# Antibody Fv designs against CopZ

The target is the bacterial copper chaperone CopZ.

Target sequence: MKKIYHIEGMSCDHCVARVEKAMSEVPGVKKAKVNLKKANAKVKYDEQLVTDDDIIAKVTEAGYTATVD

Starting Fv: VH: QVQLVQSGAEVKKPGSSVKVSCKASGGTFSNLEIGWVRQAPGQGLEWVGSVLIRADLTNYARKFQGRVTITADKSSNIAYMELTSLRFEDTAVYYCARIADLRPPSGSDKEAFAMDVWGQGTTVTVSS VL: QSALTQPPSASGSPGQSVTISCTGTYNDDGRLGSVSWYQQHAGKVPKLMIFEDSNRPSGVPDRFSGSKSGNTASLTVSGLQAEDEADYYCSSFALSEGGYVFGGGTKLTVL

In silico complex, binder last:
């Protein structure tokens, strides 16, 4: 499954690295790609293992705010 | 106000492992991002990796993937860098540093990360 | 190792200005991202001098200035003093490299 999340608070490649790594470390996430200019992330994941809340919580721990687009 | 104090010098044999500690004081440990940078004798600075402690997020330089593990113990306020399968070229001073957002308080939307606080360094010597 | 290219050395007499260059690319669009500069005296730990291309942390004298144009960042030391003799490293974050990358360093000699 693919889903897009809006990400608030990113302004640099270091921020992108934090968000991409946070999302990729959620069990069941296969790929995460952040677009800094669009302020979003495209996430490919196994919907049987991963919820939106799991991804959002991990992004919050990394210092940013994620919402489902 | 954040200070970083590292463990003492180590002498290791090729093929062994080393674990360097970095104790943080001042500030809130869980909010820190700690980077590790090394410097071989007569050489420049080289990135090793980092941990964003609250999220337990690590990044490792491609050169060190598979040989380095960076961890943090929130109960002791100590970050660690472990390097395995040591080689002679791993002889270096290993620094920990705080990676902080130095963005001016007013008007700036751009995060400005840099290593603004450094530990004193830990000399690791790999010798047979 | 590093794709950030610095001259290996630079020199000047007291009171002069010296500029150290740092050239490279590490982002998806082939552009050099935000650059930091670090000073290291012999046997000492590195010290942050410039961040985000041109900003000075508190306590760094204003005779240290930074700029970036295209894929080249520059550190300028004006009013050169004997204590400015040190190694200088540029650094930038590179997603593809797993974090920060450093230039090879420039040894600044005060004549």
């Amino acid at each position: 499954m693919k889903k897009i999340y809006h990400i608030e608070g990113m302004s640099c490649d270091h921020c992108v690295a934090r968000v991409e790594k946070a999302m990729s470390e959620v069990p069941g996430v296969k790929k995460a790609k952040v677009n800094l200019k669009k302020a979003n992330a495209k996430v490919k994941y196994d919907e049987q293992l991963v919820t939106d809340d799991d991804i959002i919580a991990k992004v919050t721990e990394a210092g940013y705010t994620a919402t489902v687009d | 106000q954040v200070q970083l104090v590292q463990s003492g010098a180590e002498v290791k044999k090729p093929g062994s492992s080393v674990k360097v500690s970095c104790k943080a004081s001042g500030g809130t440990f869980s909010n820190l991002e700690i980077g590790w940078v090394r410097q071989a004798p007569g050489q420049g600075l080289e990135w090793v990796g980092s941990v964003l402690i609250r999220a337990d997020l690590t990044n490792y330089a491609r050169k060190f993937q598979g040989r380095v593990t960076i961890t943090a113990d929130k109960s002791s306020n100590i970050a660690y860098m472990e390097l395995t399968s040591l080689r002679f070229e791993d002889t270096a001073v290993y620094y920990c540093a705080r990676i902080a957002d130095l963005r001016p308080p007013s008007g700036s939307d751009k995060e400005a990360f840099a290593m603004d606080v450094w530990g004193q360094g830990t000399t690791v010597t790999v010798s047979s | 190792q590093s794709a950030l290219t610095q001259p290996p050395s630079a020199s000047g007499s007291p009171g002069q200005s010296v500029t150290i260059s740092c050239t490279g690319t590490y982002n998806d669009d082939g552009r050099l991202g935000s650059v930091s500069w670090y000073q290291q005296h012999a046997g000492k730990v590195p010290k942050l001098m410039i961040f985000e291309d041109s900003n000075r942390p508190s306590g760094v004298p204003d005779r240290f200035s930074g700029s970036k144009s295209g894929n080249t960042a520059s550190l300028t030391v004006s009013g050169l003093q004997a204590e400015d003799e040190a190694d200088y490293y540029c650094s930038s974050f590179a997603l593809s490299e797993g974090g920060y990358v450093f230039g090879g360093g420039t040894k600044l000699t005060v004549l």

All structures and binding outcomes here are computed predictions, not measurements.

## Along the target's helices

Trial 1 changes H:arginine 54 to proline, L:aspartate 29 to tyrosine and L:glycine 33 to aspartate (H: and L: mark the binder's sequentially numbered heavy and light chains; target residues have no prefix). Of these, only H:Arg54 reaches the target, grazing Glu61. The predicted interface is about as good as before, so the starting Fv remains the working design. L:Asp33 hydrogen-bonds to the Asp13 backbone, but the adjacent negative charges and lost contacts, including the L:Asp28 salt bridge to Lys33, may cancel any gain.

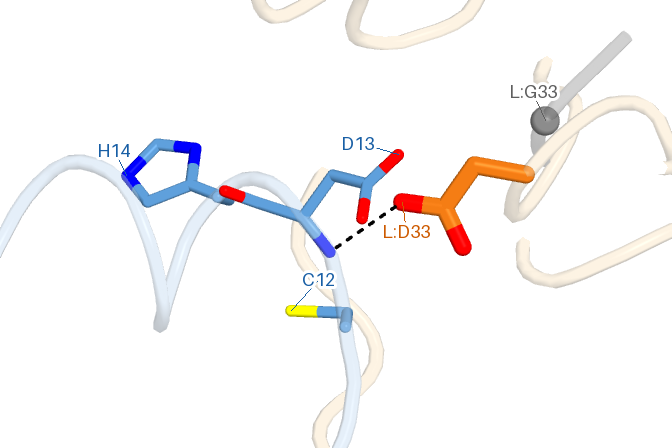
L:glycine 33 to aspartate beside Cys12, Asp13 and His14, with the old residue gray, the new orange and the target blue. Dashes in these pictures mark polar contacts in a single prediction; some don't hold up in repeat predictions, and the text doesn't count them.

Trial 2 changes H:leucine 57 to aspartate and L:tyrosine 100 to serine. The leucine rests against Lys21, Ala22 and Glu25; the tyrosine hydrogen-bonds to His14. The variant is predicted to perform far worse and is dropped. No reliable pose emerges, but a carboxylate near Glu25 and the missing aromatic ring are both plausible costs.

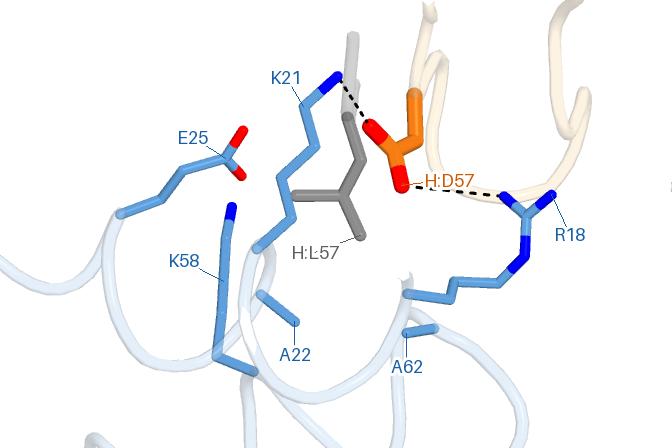
H:leucine 57 to aspartate, with Lys21, Ala22 and Glu25.

Trial 3 changes H:leucine 52 to phenylalanine and L:aspartate 29 to tyrosine. The leucine lies against Arg18 and Ala62, while the aspartate has no lasting contact. The pair raises predicted affinity and enters the working design. H:Phe52 keeps both partners and L:Tyr29 finds none. The flat ring may cover the arginine better, though neither change is tested alone.

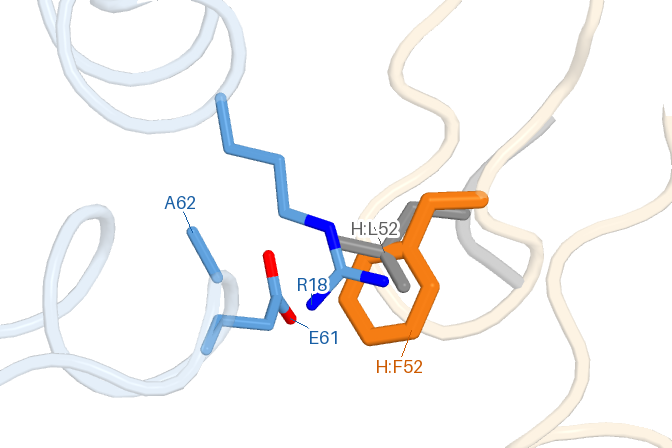
H:leucine 52 to phenylalanine, with Arg18, Glu61 and Ala62.

## CDR-H2 and the periphery

Trial 4 changes H:phenylalanine 52 to leucine, H:aspartate 109 to glycine and L:glycine 98 to threonine. The ring covers Arg18 and Ala62, the aspartate brushes Ser11, and L:Gly98 has no steady partner. The computed outcome is negative for binding, and the changes are discarded. H:Leu52 meets the same residues and the other two make no lasting contact, so the smaller packing surface may be responsible.

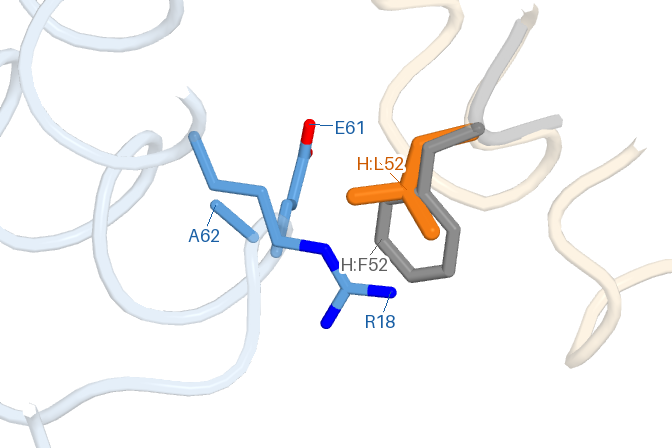
H:phenylalanine 52 to leucine, with Arg18, Glu61 and Ala62.

Trial 5 changes L:aspartate 28 to glutamate, where the aspartate skims Asp13. Predicted engagement remains about steady, and the working design stands. Despite its extra length, the glutamate finds no stable partner.

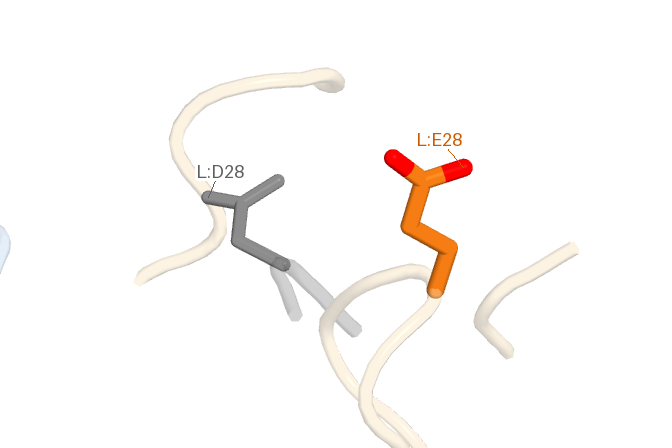
L:aspartate 28 to glutamate, with the old binder overlaid on the new pose.

Trial 6 changes H:phenylalanine 52 to leucine, H:alanine 55 to glycine and H:aspartate 109 to serine. H:Phe52 and H:Asp109 sit as before; the alanine touches Glu61 and hydrogen-bonds through its backbone to Lys58. This binder is expected to engage less tightly and is set aside. H:Leu52 still meets Arg18 and Ala62, H:Gly55 makes only glancing contacts, and H:Ser109 leaves Ser11. Both returns to leucine lose ground, which supports the ring without isolating its effect.

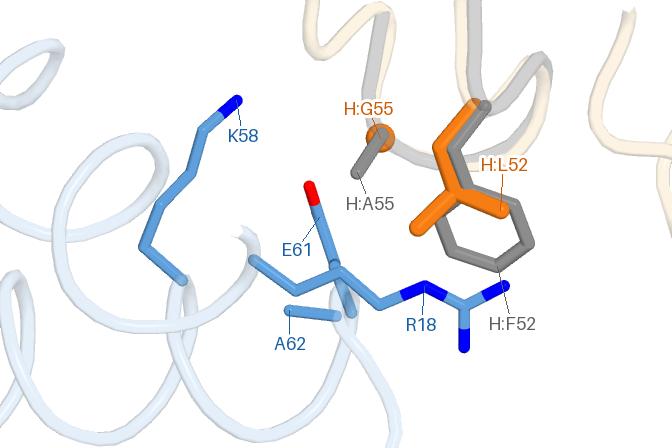
H:phenylalanine 52 to leucine and H:alanine 55 to glycine, with Arg18, Lys58, Glu61 and Ala62.

## The CDR3 loops

Trial 7 changes H:glutamate 111 to serine. The glutamate hydrogen-bonds to Ser11 and Tyr64 in the target's loops and leans on Cys15 and Tyr64. The predicted interface improves, and serine joins the working design. Only its backbone bond to Ser11 remains, so the contacts do not explain the gain. Possibly, stripping water from the carboxylate costs more than its bonds repay.

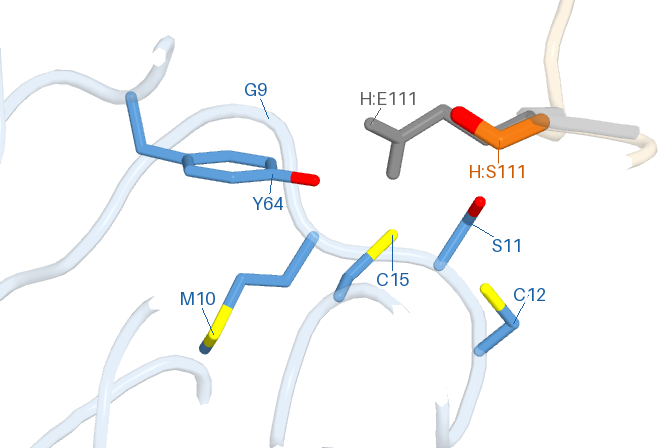
H:glutamate 111 to serine, with Ser11, Cys15 and Tyr64.

Trial 8 changes L:leucine 95 to isoleucine, where the leucine contacts Asp13, Val16 and Ala17. The modelled variant performs on par with the working design and is not kept. Isoleucine loses Ala17 but holds the other two, apparently preserving enough nonpolar contact.

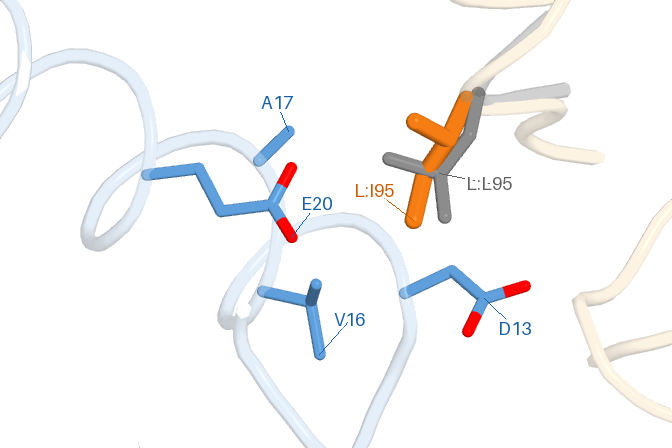
L:leucine 95 to isoleucine, with Asp13, Val16 and Ala17.

## Acidic residues of the binder

Trial 9 changes H:aspartate 56 to glutamate and H:aspartate 109 to leucine. These aspartates graze Glu25 and Ser11, respectively. Predicted affinity stays near baseline, so neither change is adopted. H:Glu56 still only skims Glu25 and H:Leu109 has no steady partner, suggesting that both positions contribute little.

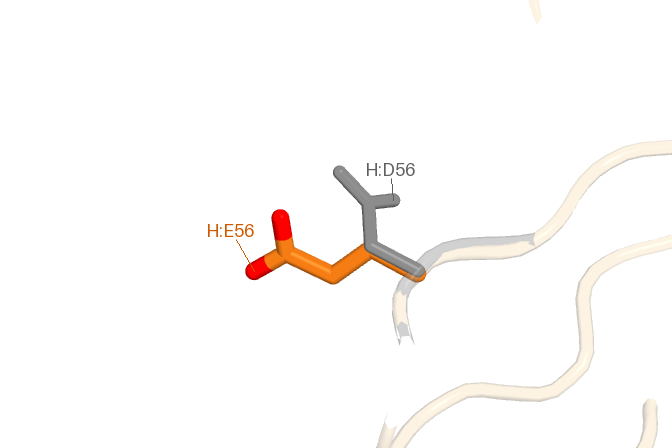
The site of H:aspartate 56 to glutamate.

Trial 10 changes L:aspartate 28 to glycine, removing a side chain that brushes Asp13. The computed outcome is essentially flat for binding, and the aspartate stays. Glycine, like glutamate, makes no lasting contact, so this side chain seems dispensable.

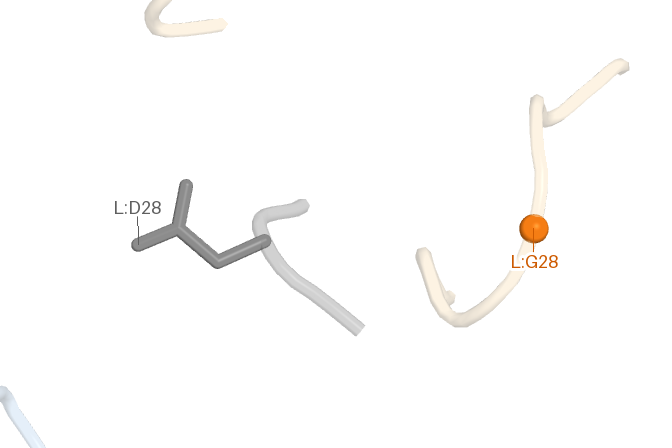
L:aspartate 28 to glycine, with the old binder overlaid on the new pose.

Trial 11 changes H:glutamate 33 to threonine, H:phenylalanine 52 to arginine and L:leucine 95 to arginine. The glutamate hydrogen-bonds to His14 and forms a salt bridge with Arg18; the ring covers Arg18 and Ala62; the leucine meets Asp13, Val16 and Ala17. Predicted engagement fades sharply, and the variant is dropped. Without a trustworthy pose the cause is uncertain, but removing Arg18's counter-charge while putting positive charges into two packing sites is probably costly.

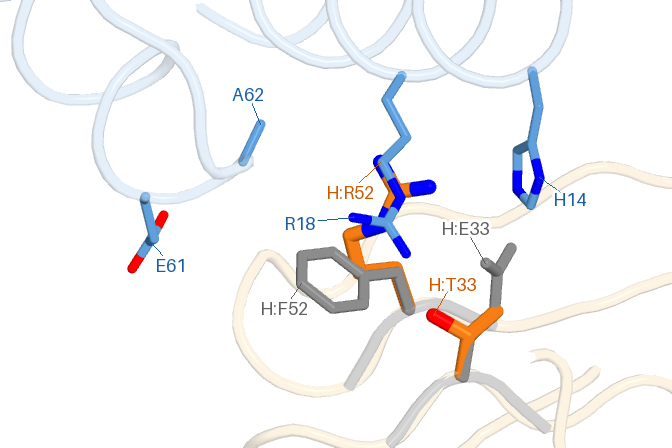
H:phenylalanine 52 to arginine and H:glutamate 33 to threonine, overlaid on the earlier pose beside His14, Arg18 and Ala62.

Trial 12 changes H:aspartate 109 to glutamate, at a glancing contact with Ser11. The binder is expected to engage about as tightly as the working design, which stands. Glutamate keeps the same charge and the same faint contact.

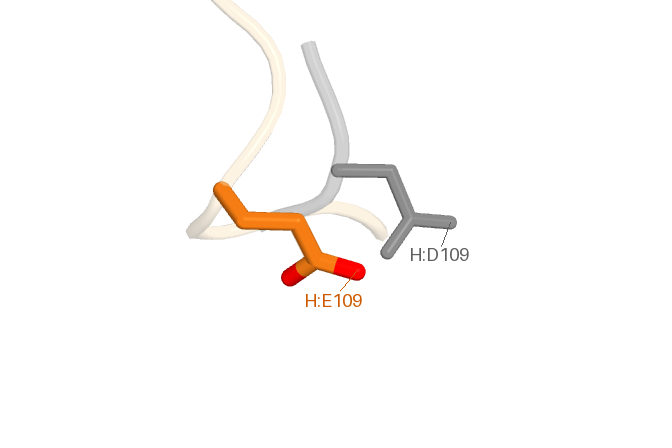
The site of H:aspartate 109 to glutamate.

## The target's first helix

Trial 13 changes L:phenylalanine 93 to tyrosine and L:tyrosine 100 to arginine. L:Phe93 lies over Asp13, His14 and Ala17, and L:Tyr100 hydrogen-bonds to His14. The predicted interface is worse, and the pair is discarded. Both replacements keep those contacts, leaving the loss unexplained; the added polarity may be poorly tolerated here.

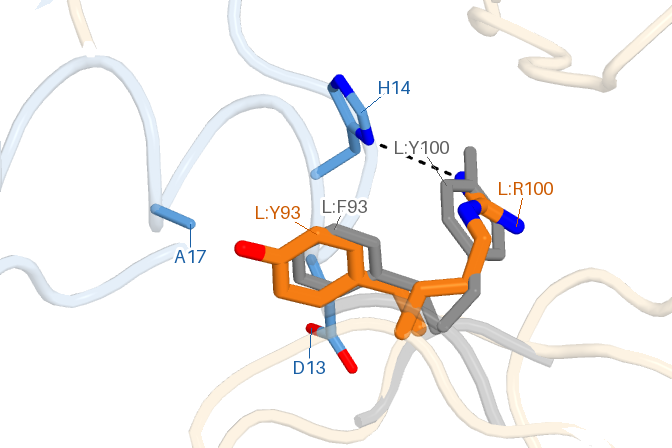
L:phenylalanine 93 to tyrosine and L:tyrosine 100 to arginine, with Asp13, His14 and Ala17.

Trial 14 changes H:leucine 57 to isoleucine. The leucine now nestles among Arg18, Lys21, Ala22 and Ala62. Modelled performance is level with the working design, so leucine stays. Isoleucine keeps all but Arg18, and H:Thr58 loses a hydrogen bond to Lys21. Either branched hydrocarbon appears to suit this site.

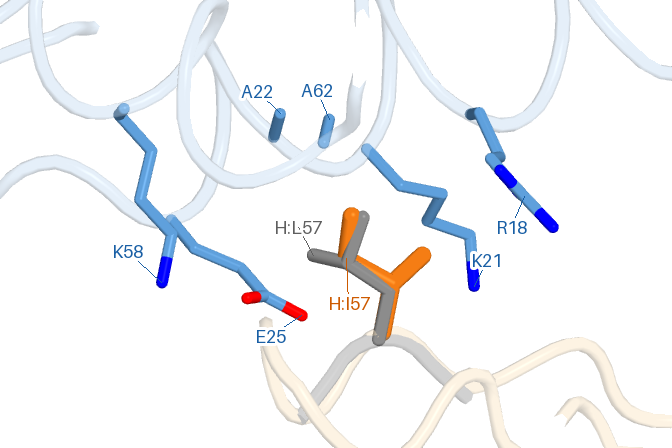
H:leucine 57 to isoleucine, with Arg18, Lys21, Ala22 and Ala62.

## The target's second helix and adjoining loops

Trial 15 changes H:arginine 54 to proline, H:alanine 55 to leucine and H:serine 111 to histidine. The arginine hydrogen-bonds to the Glu61 backbone. The alanine touches Glu61, and the alanine and serine backbones bond to Lys58 and Ser11, respectively. Together the changes raise predicted affinity, and all are kept.

H:His111 retains the Ser11 bond, adds hydrogen bonds to the Gly9 and Gly63 backbones, and settles against Gly9 and Tyr64. H:Leu55 trades its backbone bond for packing across Lys58, Glu61 and Ala62, while H:Pro54 has no steady contact. Nearby, H:Lys110 gains Gly9 and H:Phe113 gains Cys15, and H:Leu57 exchanges Arg18 and Ala62 for Glu25. Broader coverage of loop and helix probably helps, but no single change can take the credit.

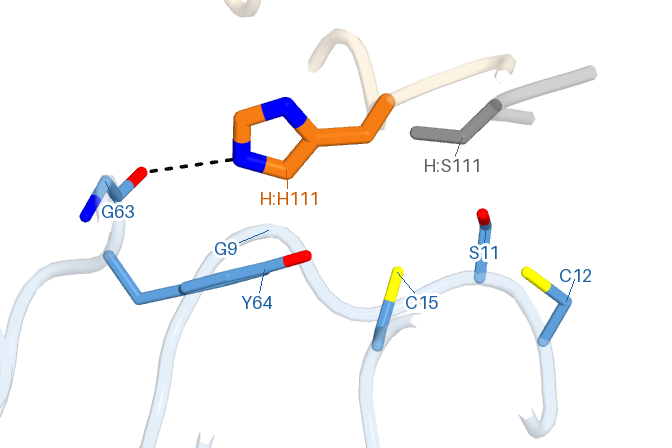
H:serine 111 to histidine, with Gly9, Ser11, Gly63 and Tyr64.

## The whole interface

The trial 15 design is the best overall, predicted to bind far better than the start. It carries H:Phe52, H:Pro54, H:Leu55, H:His111 and L:Tyr29.

Final Fv: VH: QVQLVQSGAEVKKPGSSVKVSCKASGGTFSNLEIGWVRQAPGQGLEWVGSVFIPLDLTNYARKFQGRVTITADKSSNIAYMELTSLRFEDTAVYYCARIADLRPPSGSDKHAFAMDVWGQGTTVTVSS VL: QSALTQPPSASGSPGQSVTISCTGTYNDYGRLGSVSWYQQHAGKVPKLMIFEDSNRPSGVPDRFSGSKSGNTASLTVSGLQAEDEADYYCSSFALSEGGYVFGGGTKLTVL

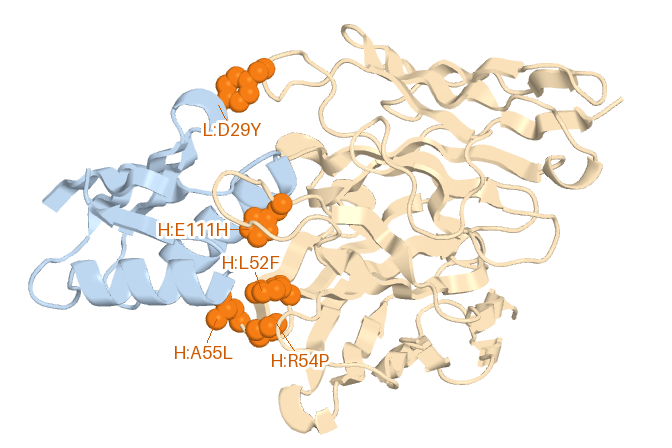
The final complex, with CopZ pale blue, the binder pale orange and side chains that differ from the start as orange spheres.

The predictions favor a binder that surrounds His14 and Arg18 with an acid at H:33 and aromatic rings at H:52, H:113, L:93 and L:100, although H:Phe113 is never varied. Along the helices they favor leucine or isoleucine at H:57 and L:95, and possibly leucine at H:55. Facing the Ser11 loop, H:111 does better as serine than as glutamate, and histidine there belongs to the best combination. The peripheral L:28 and H:109 appear to offer little.

The changes to avoid, all inferred from combined trials, are losing the H:52 ring, removing Arg18's acidic partner, and placing charge at H:52, H:57, L:95 or L:100.